Mutational analysis of a minibinder against a halobacterial output domain

The target was a halobacterial output domain-containing protein from Natrialba.

Target sequence: MDSELGQQKNARTASSTTVHREFELSRSASLAAIETVATAADCDPTELVPLYEVIDPDALDALFGSQSDLADPETRISFGYEGFSVIMARHGQKLTVKASQQAE

Starting sequence of the 93-residue minibinder: DIFYFDENISGSEAAERIKFIYLLYPPQKDPINYNIGVAELIYKFKDKFSKKELEEVLKVFRKHSIYILKKYGLLNGKYEKRIDEIVKYIKNN

Computed backbone of the complex, before any changes:
């Protein structure tokens, strides 16, 4: 048991069923999704199934990029990844990512 | 091109982007050349990496190169040895 992993994970406490992270818009949305799900799964991000197998990472980055200003000030998307329901939303100049373990 | 990195980025940024290439970009039709492309990218930036960063990107390269070859039905002992030889070469040169 390697106790050194996860000791500083403020978004994950004991047995993660939901992780909620906030990112600057300069952060790639696809990386934000990967990092949030890796935190929720308590694993190294590179252990995840490739993101492109579940959603187009370039499309995701374009949707939340600085040039993608939708008329609605809040952009929201959801998708499944690694057994988590991932909800990504833009709130002003912040990107929020929520990964919730699916009931399966 | 997914393997084009601006030469002005820091070693830390290059290492981070390389580590995530395998999650973000499918190999499409040529998994062998995809893996070679990643190895060449690591070698191109290797003098900008800390020792720790180099070890991490090589670990990711080995792991995901094998994963991709396995997924495409191309993995065998010969290719696995080749991957190990590439890792060793980059570490020592």

All structures and binding outcomes were predicted from modeled complexes, and none was measured.

The first variant carried Tyr25His, at a binder loop position where tyrosine only grazed target Tyr52. In silico, its affinity improved over the starting design. His25 made similarly marginal contact with target Tyr52, so the contacts did not explain the gain. This variant became the parent, the best design so far, on which further mutations were made and against which they were judged.

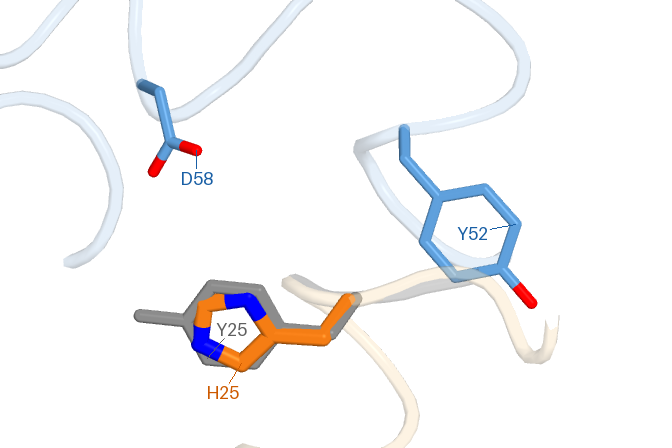
Tyr25His near target Tyr52 and Asp58, with the old side chain in gray, the new one in orange and target residues in blue. Each close-up shows one of several predicted models, with close polar atoms joined by dashes; the text goes by what most predictions agree on, which may be fewer bonds.

Lys63Arg altered a residue in the binder's third helix that hydrogen bonded to the backbone of target Thr46. The mutation was predicted to help binding. Arg63 kept that bond, added another to Thr46 and lay against target Glu47. The broad guanidinium group offers more hydrogen-bond donors than the lysine amine, which probably suited this polar patch. Arg63 was carried forward.

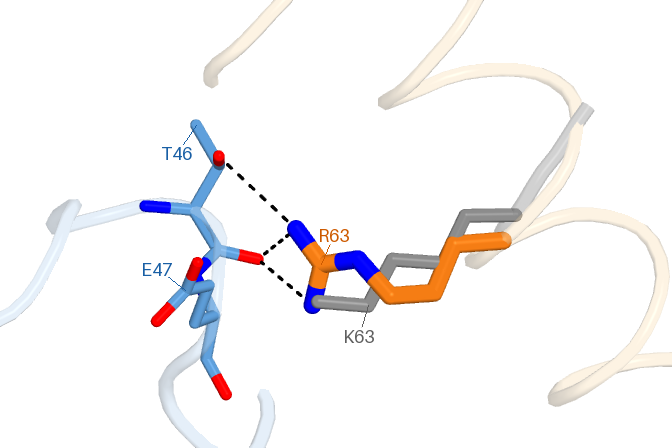
Lys63Arg with target Thr46 and Glu47.

Pro26Arg, at a loop proline resting on target Tyr52, was combined with Arg63Lys, at the arginine engaging target Thr46 and Glu47. Modeled binding suffered, and the parent was retained. Arg26 stayed against Tyr52 and hydrogen bonded to its backbone, but Lys63 only brushed its partners, and binder Tyr67 no longer leaned on target Glu53. Undoing the earlier gain at position 63 plausibly contributed, while the effect of Arg26 alone remained unknown.

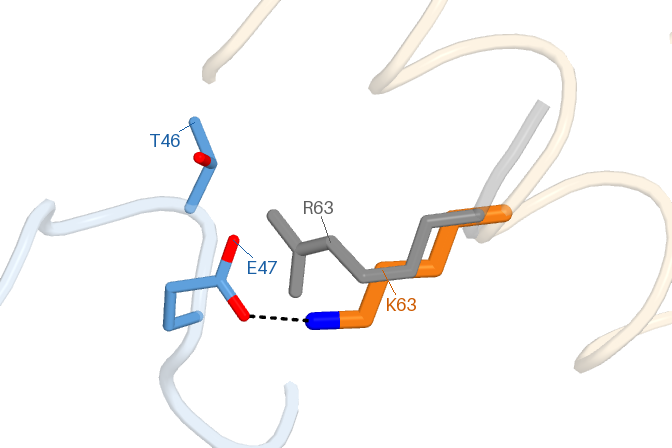
Arg63Lys with target Thr46 and Glu47.

Arg63Ser and His64Leu replaced neighbors that both hydrogen bonded to the backbone of target Thr46, the arginine also contacting target Glu47. Computed affinity declined sharply relative to the parent. The binder could not be placed reliably on the target, leaving no new contacts to assess. Serine is short and the leucine side chain cannot form hydrogen bonds, so the pair may have removed a polar anchor.

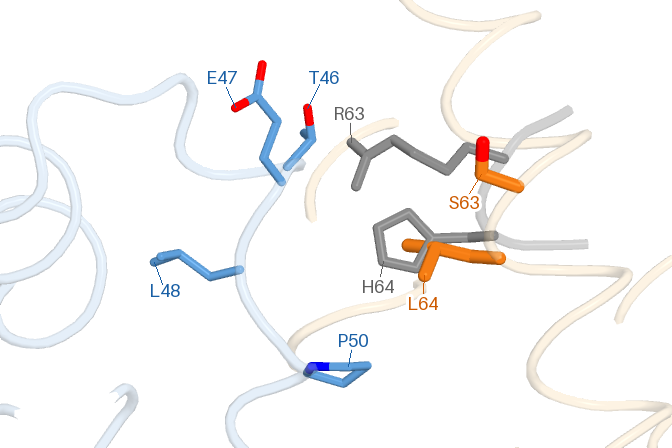
Arg63Ser and His64Leu with target Thr46, Glu47, Leu48 and Pro50.

Val60Ile enlarged a third-helix residue that sat against target Thr46. For this binder, the mutation hindered predicted binding. Ile60 still met Thr46, but binder Arg63 lost its contact with target Glu47. The added carbon may have crowded the site enough to disturb the arginine one helical turn away.

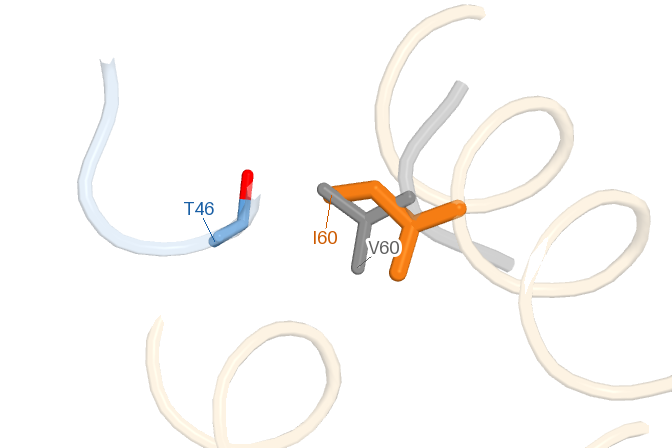
Val60Ile beside target Thr46.

His25Tyr restored the original loop residue where histidine lightly touched target Tyr52 and Asp58, and the accompanying His64Phe replaced a hydrogen-bond partner of the target Thr46 backbone. Binding suffered in the model. Phe64 traded that bond for packing against target Thr46 and Pro50, while Tyr25 remained peripheral. Binder Leu23 shifted from target Thr46 to Pro45, and binder Arg63 gained a bond to the target Glu47 backbone. Both the reversion and the lost histidine bond could have contributed.

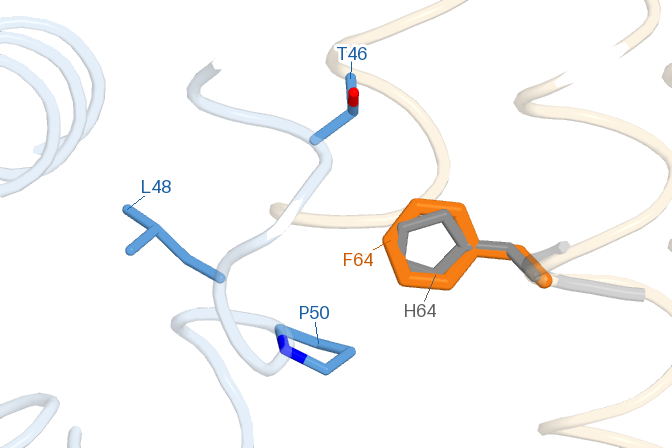
His64Phe with target Thr46, Leu48 and Pro50.

Glu16Arg and Phe20Lys were introduced together in the first helix. Glu16 had been near the similarly charged target Glu35, and Phe20 had covered target Leu31, Ile34 and Pro45. In silico, affinity fell far below that of the parent. Arg16 found no stable partner, and Lys20 reached only Leu31. Binder Leu23 gained target Pro45 but lost target Pro50 and its backbone bond to target Tyr52. Placing a charge on a hydrophobic patch probably outweighed any relief of repulsion, although the mutations were not separated.

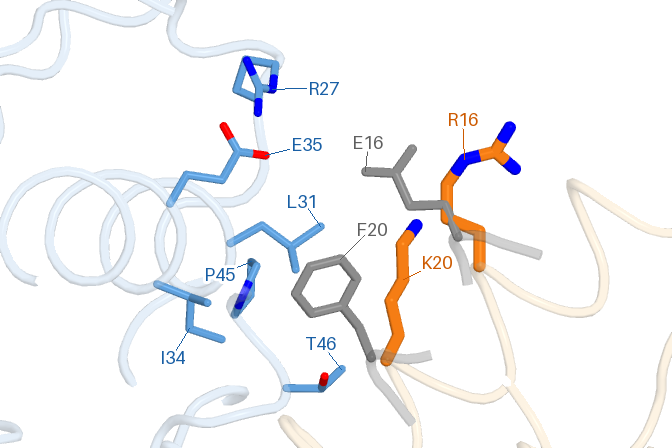
Phe20Lys and Glu16Arg with target residues including Leu31, Ile34, Glu35 and Pro45.

Lys59Ala shortened a third-helix side chain that had no persistent contact with the target. The mutation was predicted to be roughly binding-neutral and was not kept. Ala59 likewise made no lasting contact, suggesting that this position contributed little to the interface.

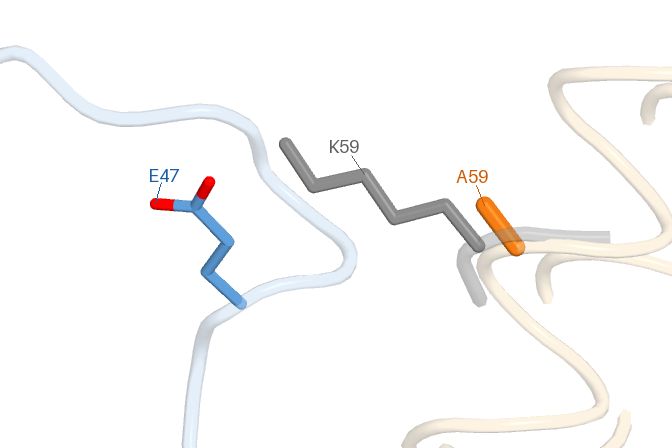
Lys59Ala with target Glu47.

Val60Leu placed leucine where valine rested on target Thr46. Predicted binding suffered greatly. Leu60 maintained the contact, but binder Arg63 lost target Glu47, and binder Leu23 left target Thr46 and Pro50 for Pro45. Together with the isoleucine result, this suggested a space fitted to valine, in which larger side chains unsettled neighboring interactions.

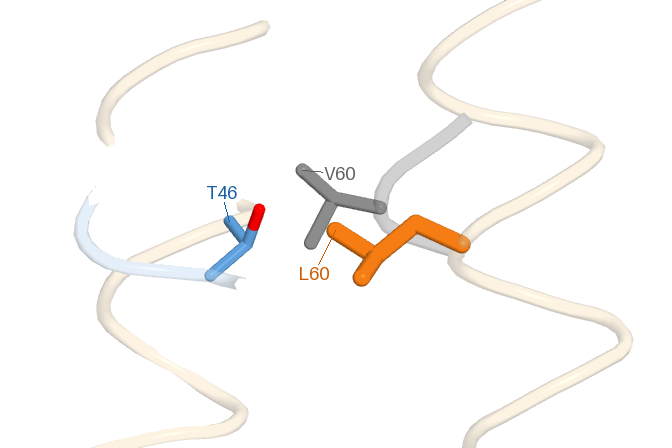
Val60Leu beside target Thr46.

Leu23Thr changed a first-helix residue whose side chain nestled against target Ile34, Thr46 and Pro50, and whose backbone hydrogen bonded to that of target Leu51 and Tyr52. The variant's computed affinity declined relative to the parent. Thr23 preserved the backbone bonds and touched Ile34, Pro50 and Leu51, but not Thr46. The smaller, more polar threonine probably filled this largely hydrophobic site less well.

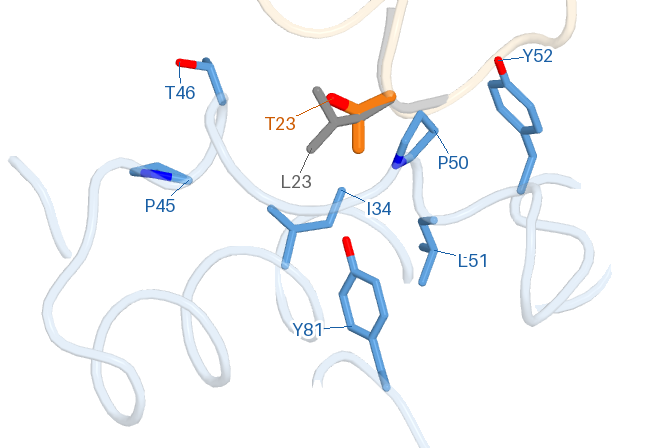
Leu23Thr with target residues including Ile34, Thr46, Pro50, Leu51 and Tyr52.

Lys71Glu reversed the charge of a third-helix residue that formed a salt bridge with target Glu53. In the model, this strongly hindered binding. Glu71 remained close to Glu53, putting two carboxylates side by side. As this was the only mutation, the exchange of attraction for repulsion was the likely cause.

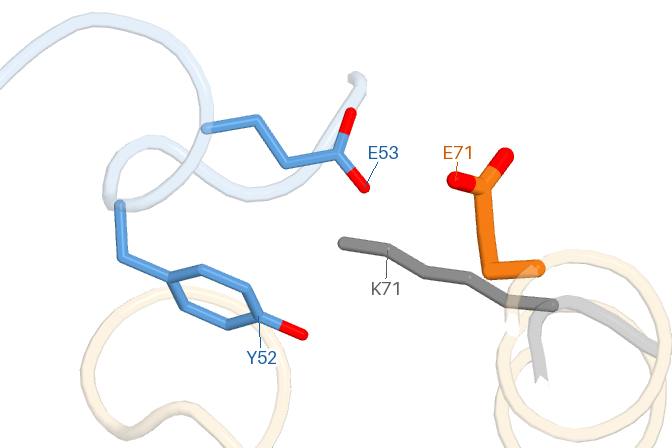
Lys71Glu with target Tyr52 and Glu53.

Ile2Pro, in a loop without stable target contact, was paired with Ile68Val, at a third-helix position that skimmed target Tyr52. Predicted binding improved. Pro2 still had no lasting partner and Val68 remained at the fringe of Tyr52, so the contacts offered no explanation, and neither mutation could be credited individually. Both joined His25 and Arg63 in the new parent.

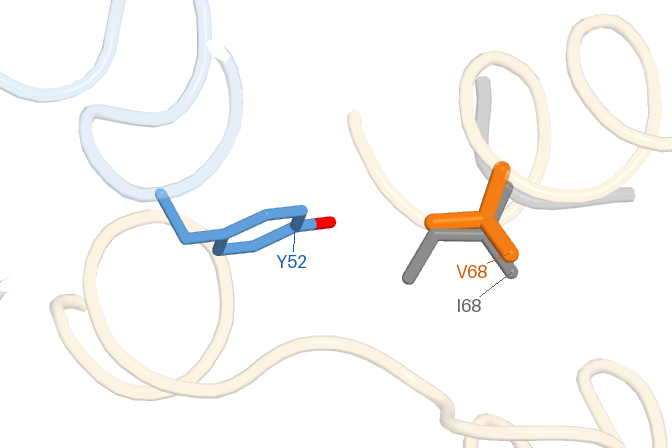
Ile68Val beside target Tyr52.

Pro26Gly and Lys71Met replaced the proline lying on target Tyr52 and the lysine paired with target Glu53. In silico, affinity dropped steeply relative to the parent. Gly26 scarcely reached Tyr52, and the uncharged Met71 only grazed Tyr52 and Glu53. Binder Pro27 also lost Tyr52 and binder Phe20 lost target Thr46, although binder Leu24 picked up target Leu31 and Ile34. A more flexible loop and the missing salt bridge may both have mattered.

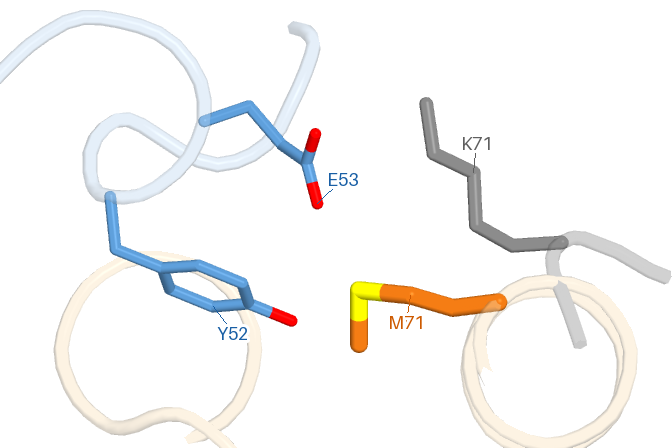
Lys71Met with target Tyr52 and Glu53.

Leu23Tyr and Leu24Val altered adjacent leucines, the first contacting target Ile34, Thr46 and Pro50 alongside its backbone bonds, and the second contacting target Pro57. The pair was predicted to hinder binding severely. No dependable bound arrangement emerged. Tyrosine may have been too bulky where the two backbones met, though a contribution from the shorter Val24 could not be excluded.

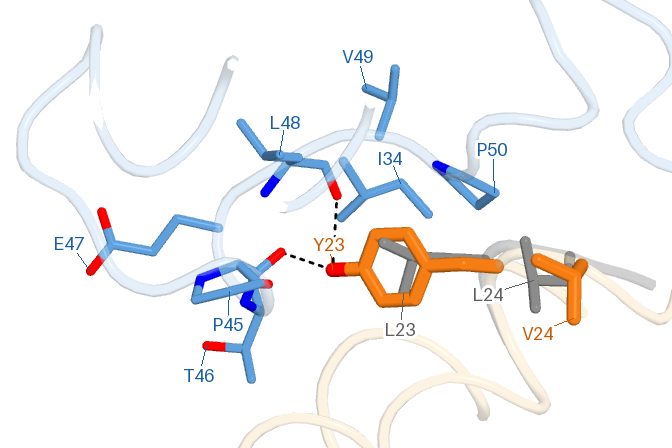
Leu23Tyr and Leu24Val with target residues including Ile34, Pro45, Thr46 and Pro50.

Pro26Phe, at the proline against target Tyr52, was combined with Tyr67Asp. In the third helix, Tyr67 had lain across target Pro50 and Glu53 and hydrogen bonded to the latter. Modeled binding suffered heavily, and the binder's placement was too uncertain to assign contacts. Aspartate would remove the aromatic surface and bring negative charge toward Glu53, a plausible penalty that could not be separated from the loop change.

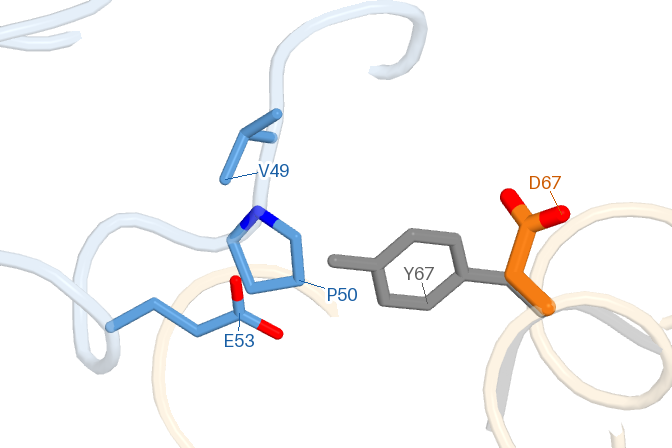
Tyr67Asp, with the variant superimposed on the parent's pose, near target Val49, Pro50 and Glu53.

His25Arg put a long, positive side chain where histidine made glancing contact with target Tyr52 and Asp58. The variant's predicted affinity declined relative to the parent. Arg25 formed a salt bridge with Asp58, while binder Arg63 lost its contact with target Glu47. Ion pairs at the edge of an interface often yield little because water competes for the charges, and this one may not have offset the loss elsewhere.

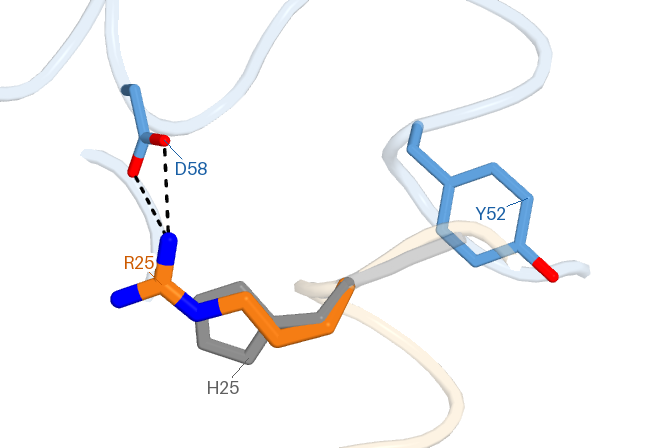
His25Arg with target Tyr52 and Asp58.

Phe20Trp and Pro26Phe enlarged two residues, the phenylalanine seated on target Leu31, Ile34, Pro45 and Thr46, and the proline on target Tyr52. For this binder, the combination greatly hindered computed binding. Modeling gave no trustworthy complex. Tryptophan may have overfilled the hydrophobic patch, but Phe26 had also been present in an earlier variant that could not be placed and might equally have been responsible.

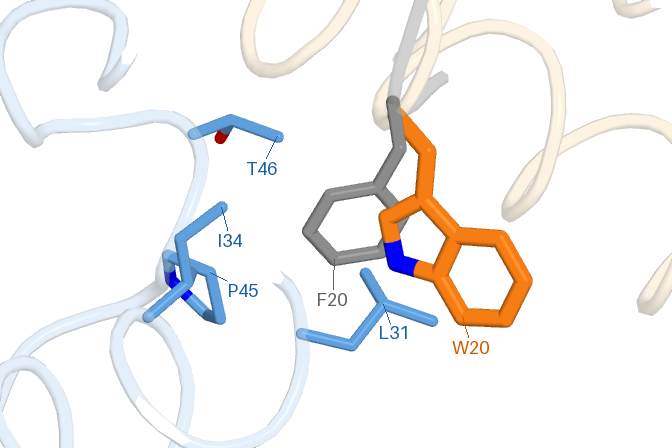
Phe20Trp with target Leu31, Ile34, Pro45 and Thr46.

Leu23Ser substituted a small polar residue for the leucine set against target Ile34, Thr46 and Pro50. Predicted binding suffered severely. Ser23 retained the backbone bonds to target Leu51 and Tyr52 but none of the packing. Binder Pro27 lost target Tyr52, while binder Leu24 gained target Leu31. The larger penalty for serine than for threonine suggested that the backbone pairing needed the support of a nonpolar side chain.

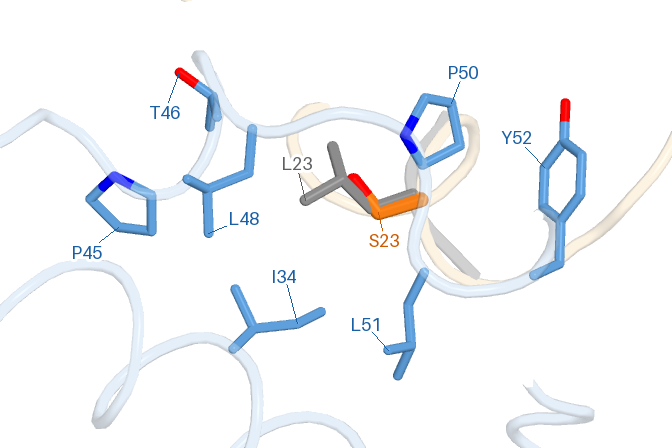
Leu23Ser with target residues including Ile34, Thr46, Pro50, Leu51 and Tyr52.

Leu24Ile moved the branch point of a first-helix side chain that touched target Pro57. In silico, affinity declined relative to the parent. Ile24 kept Pro57 and added target Ser30, Leu31 and Ile34, but binder Phe20 lost target Thr46, and binder Glu16 approached the negative target Glu35. Branching nearer the backbone may have shifted the helix, so that wider local contact came at the expense of the overall fit.

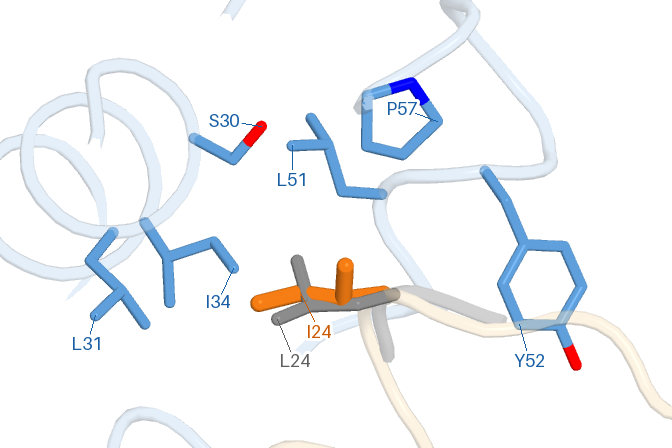
Leu24Ile with target residues including Ser30, Leu31, Ile34 and Pro57.

The best design overall carried Ile2Pro, Tyr25His, Lys63Arg and Ile68Val. It was predicted to bind far better than the starting design, and its interface was modeled with confidence.

Final sequence: DPFYFDENISGSEAAERIKFIYLLHPPQKDPINYNIGVAELIYKFKDKFSKKELEEVLKVFRRHSIYVLKKYGLLNGKYEKRIDEIVKYIKNN

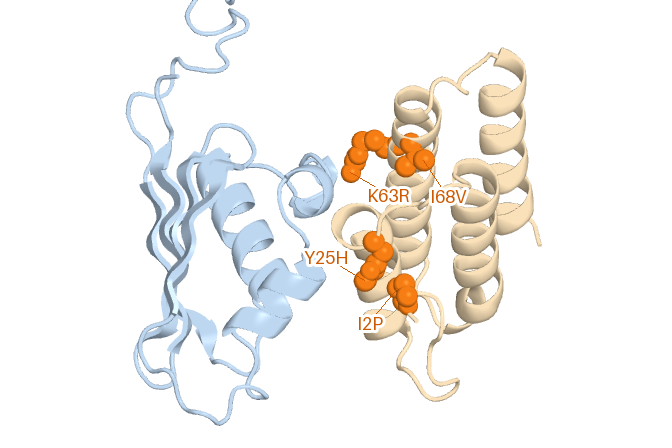
The final complex, with the target in pale blue, the binder in pale orange and side chains that differ from the start as orange spheres.

The predictions favored a binder whose first helix presented closely fitting hydrophobic side chains. Binder Phe20 covered the patch around target Leu31, Ile34 and Pro45, and binder Leu24, preferred over isoleucine, met target Pro57. Binder Leu23 combined nonpolar packing with backbone hydrogen bonds to target Leu51 and Tyr52. In the following binder loop, Pro26 and Pro27 rested on target Tyr52, and histidine was preferred over tyrosine or arginine at position 25.

Along the binder's third helix, the models favored a compact Val60 against target Thr46, hydrogen-bond donors to that residue at Arg63 and His64, an aromatic Tyr67 across target Pro50 and Glu53, and a positive Lys71 opposite target Glu53. Support for binder positions 20, 26, 64 and 67 was less direct, because they were mutated only in combination. The predictions argued against small polar residues at position 23, extra bulk at 60 and negative charge at 71, and against adding a salt bridge or extra packing where established contacts were lost in exchange.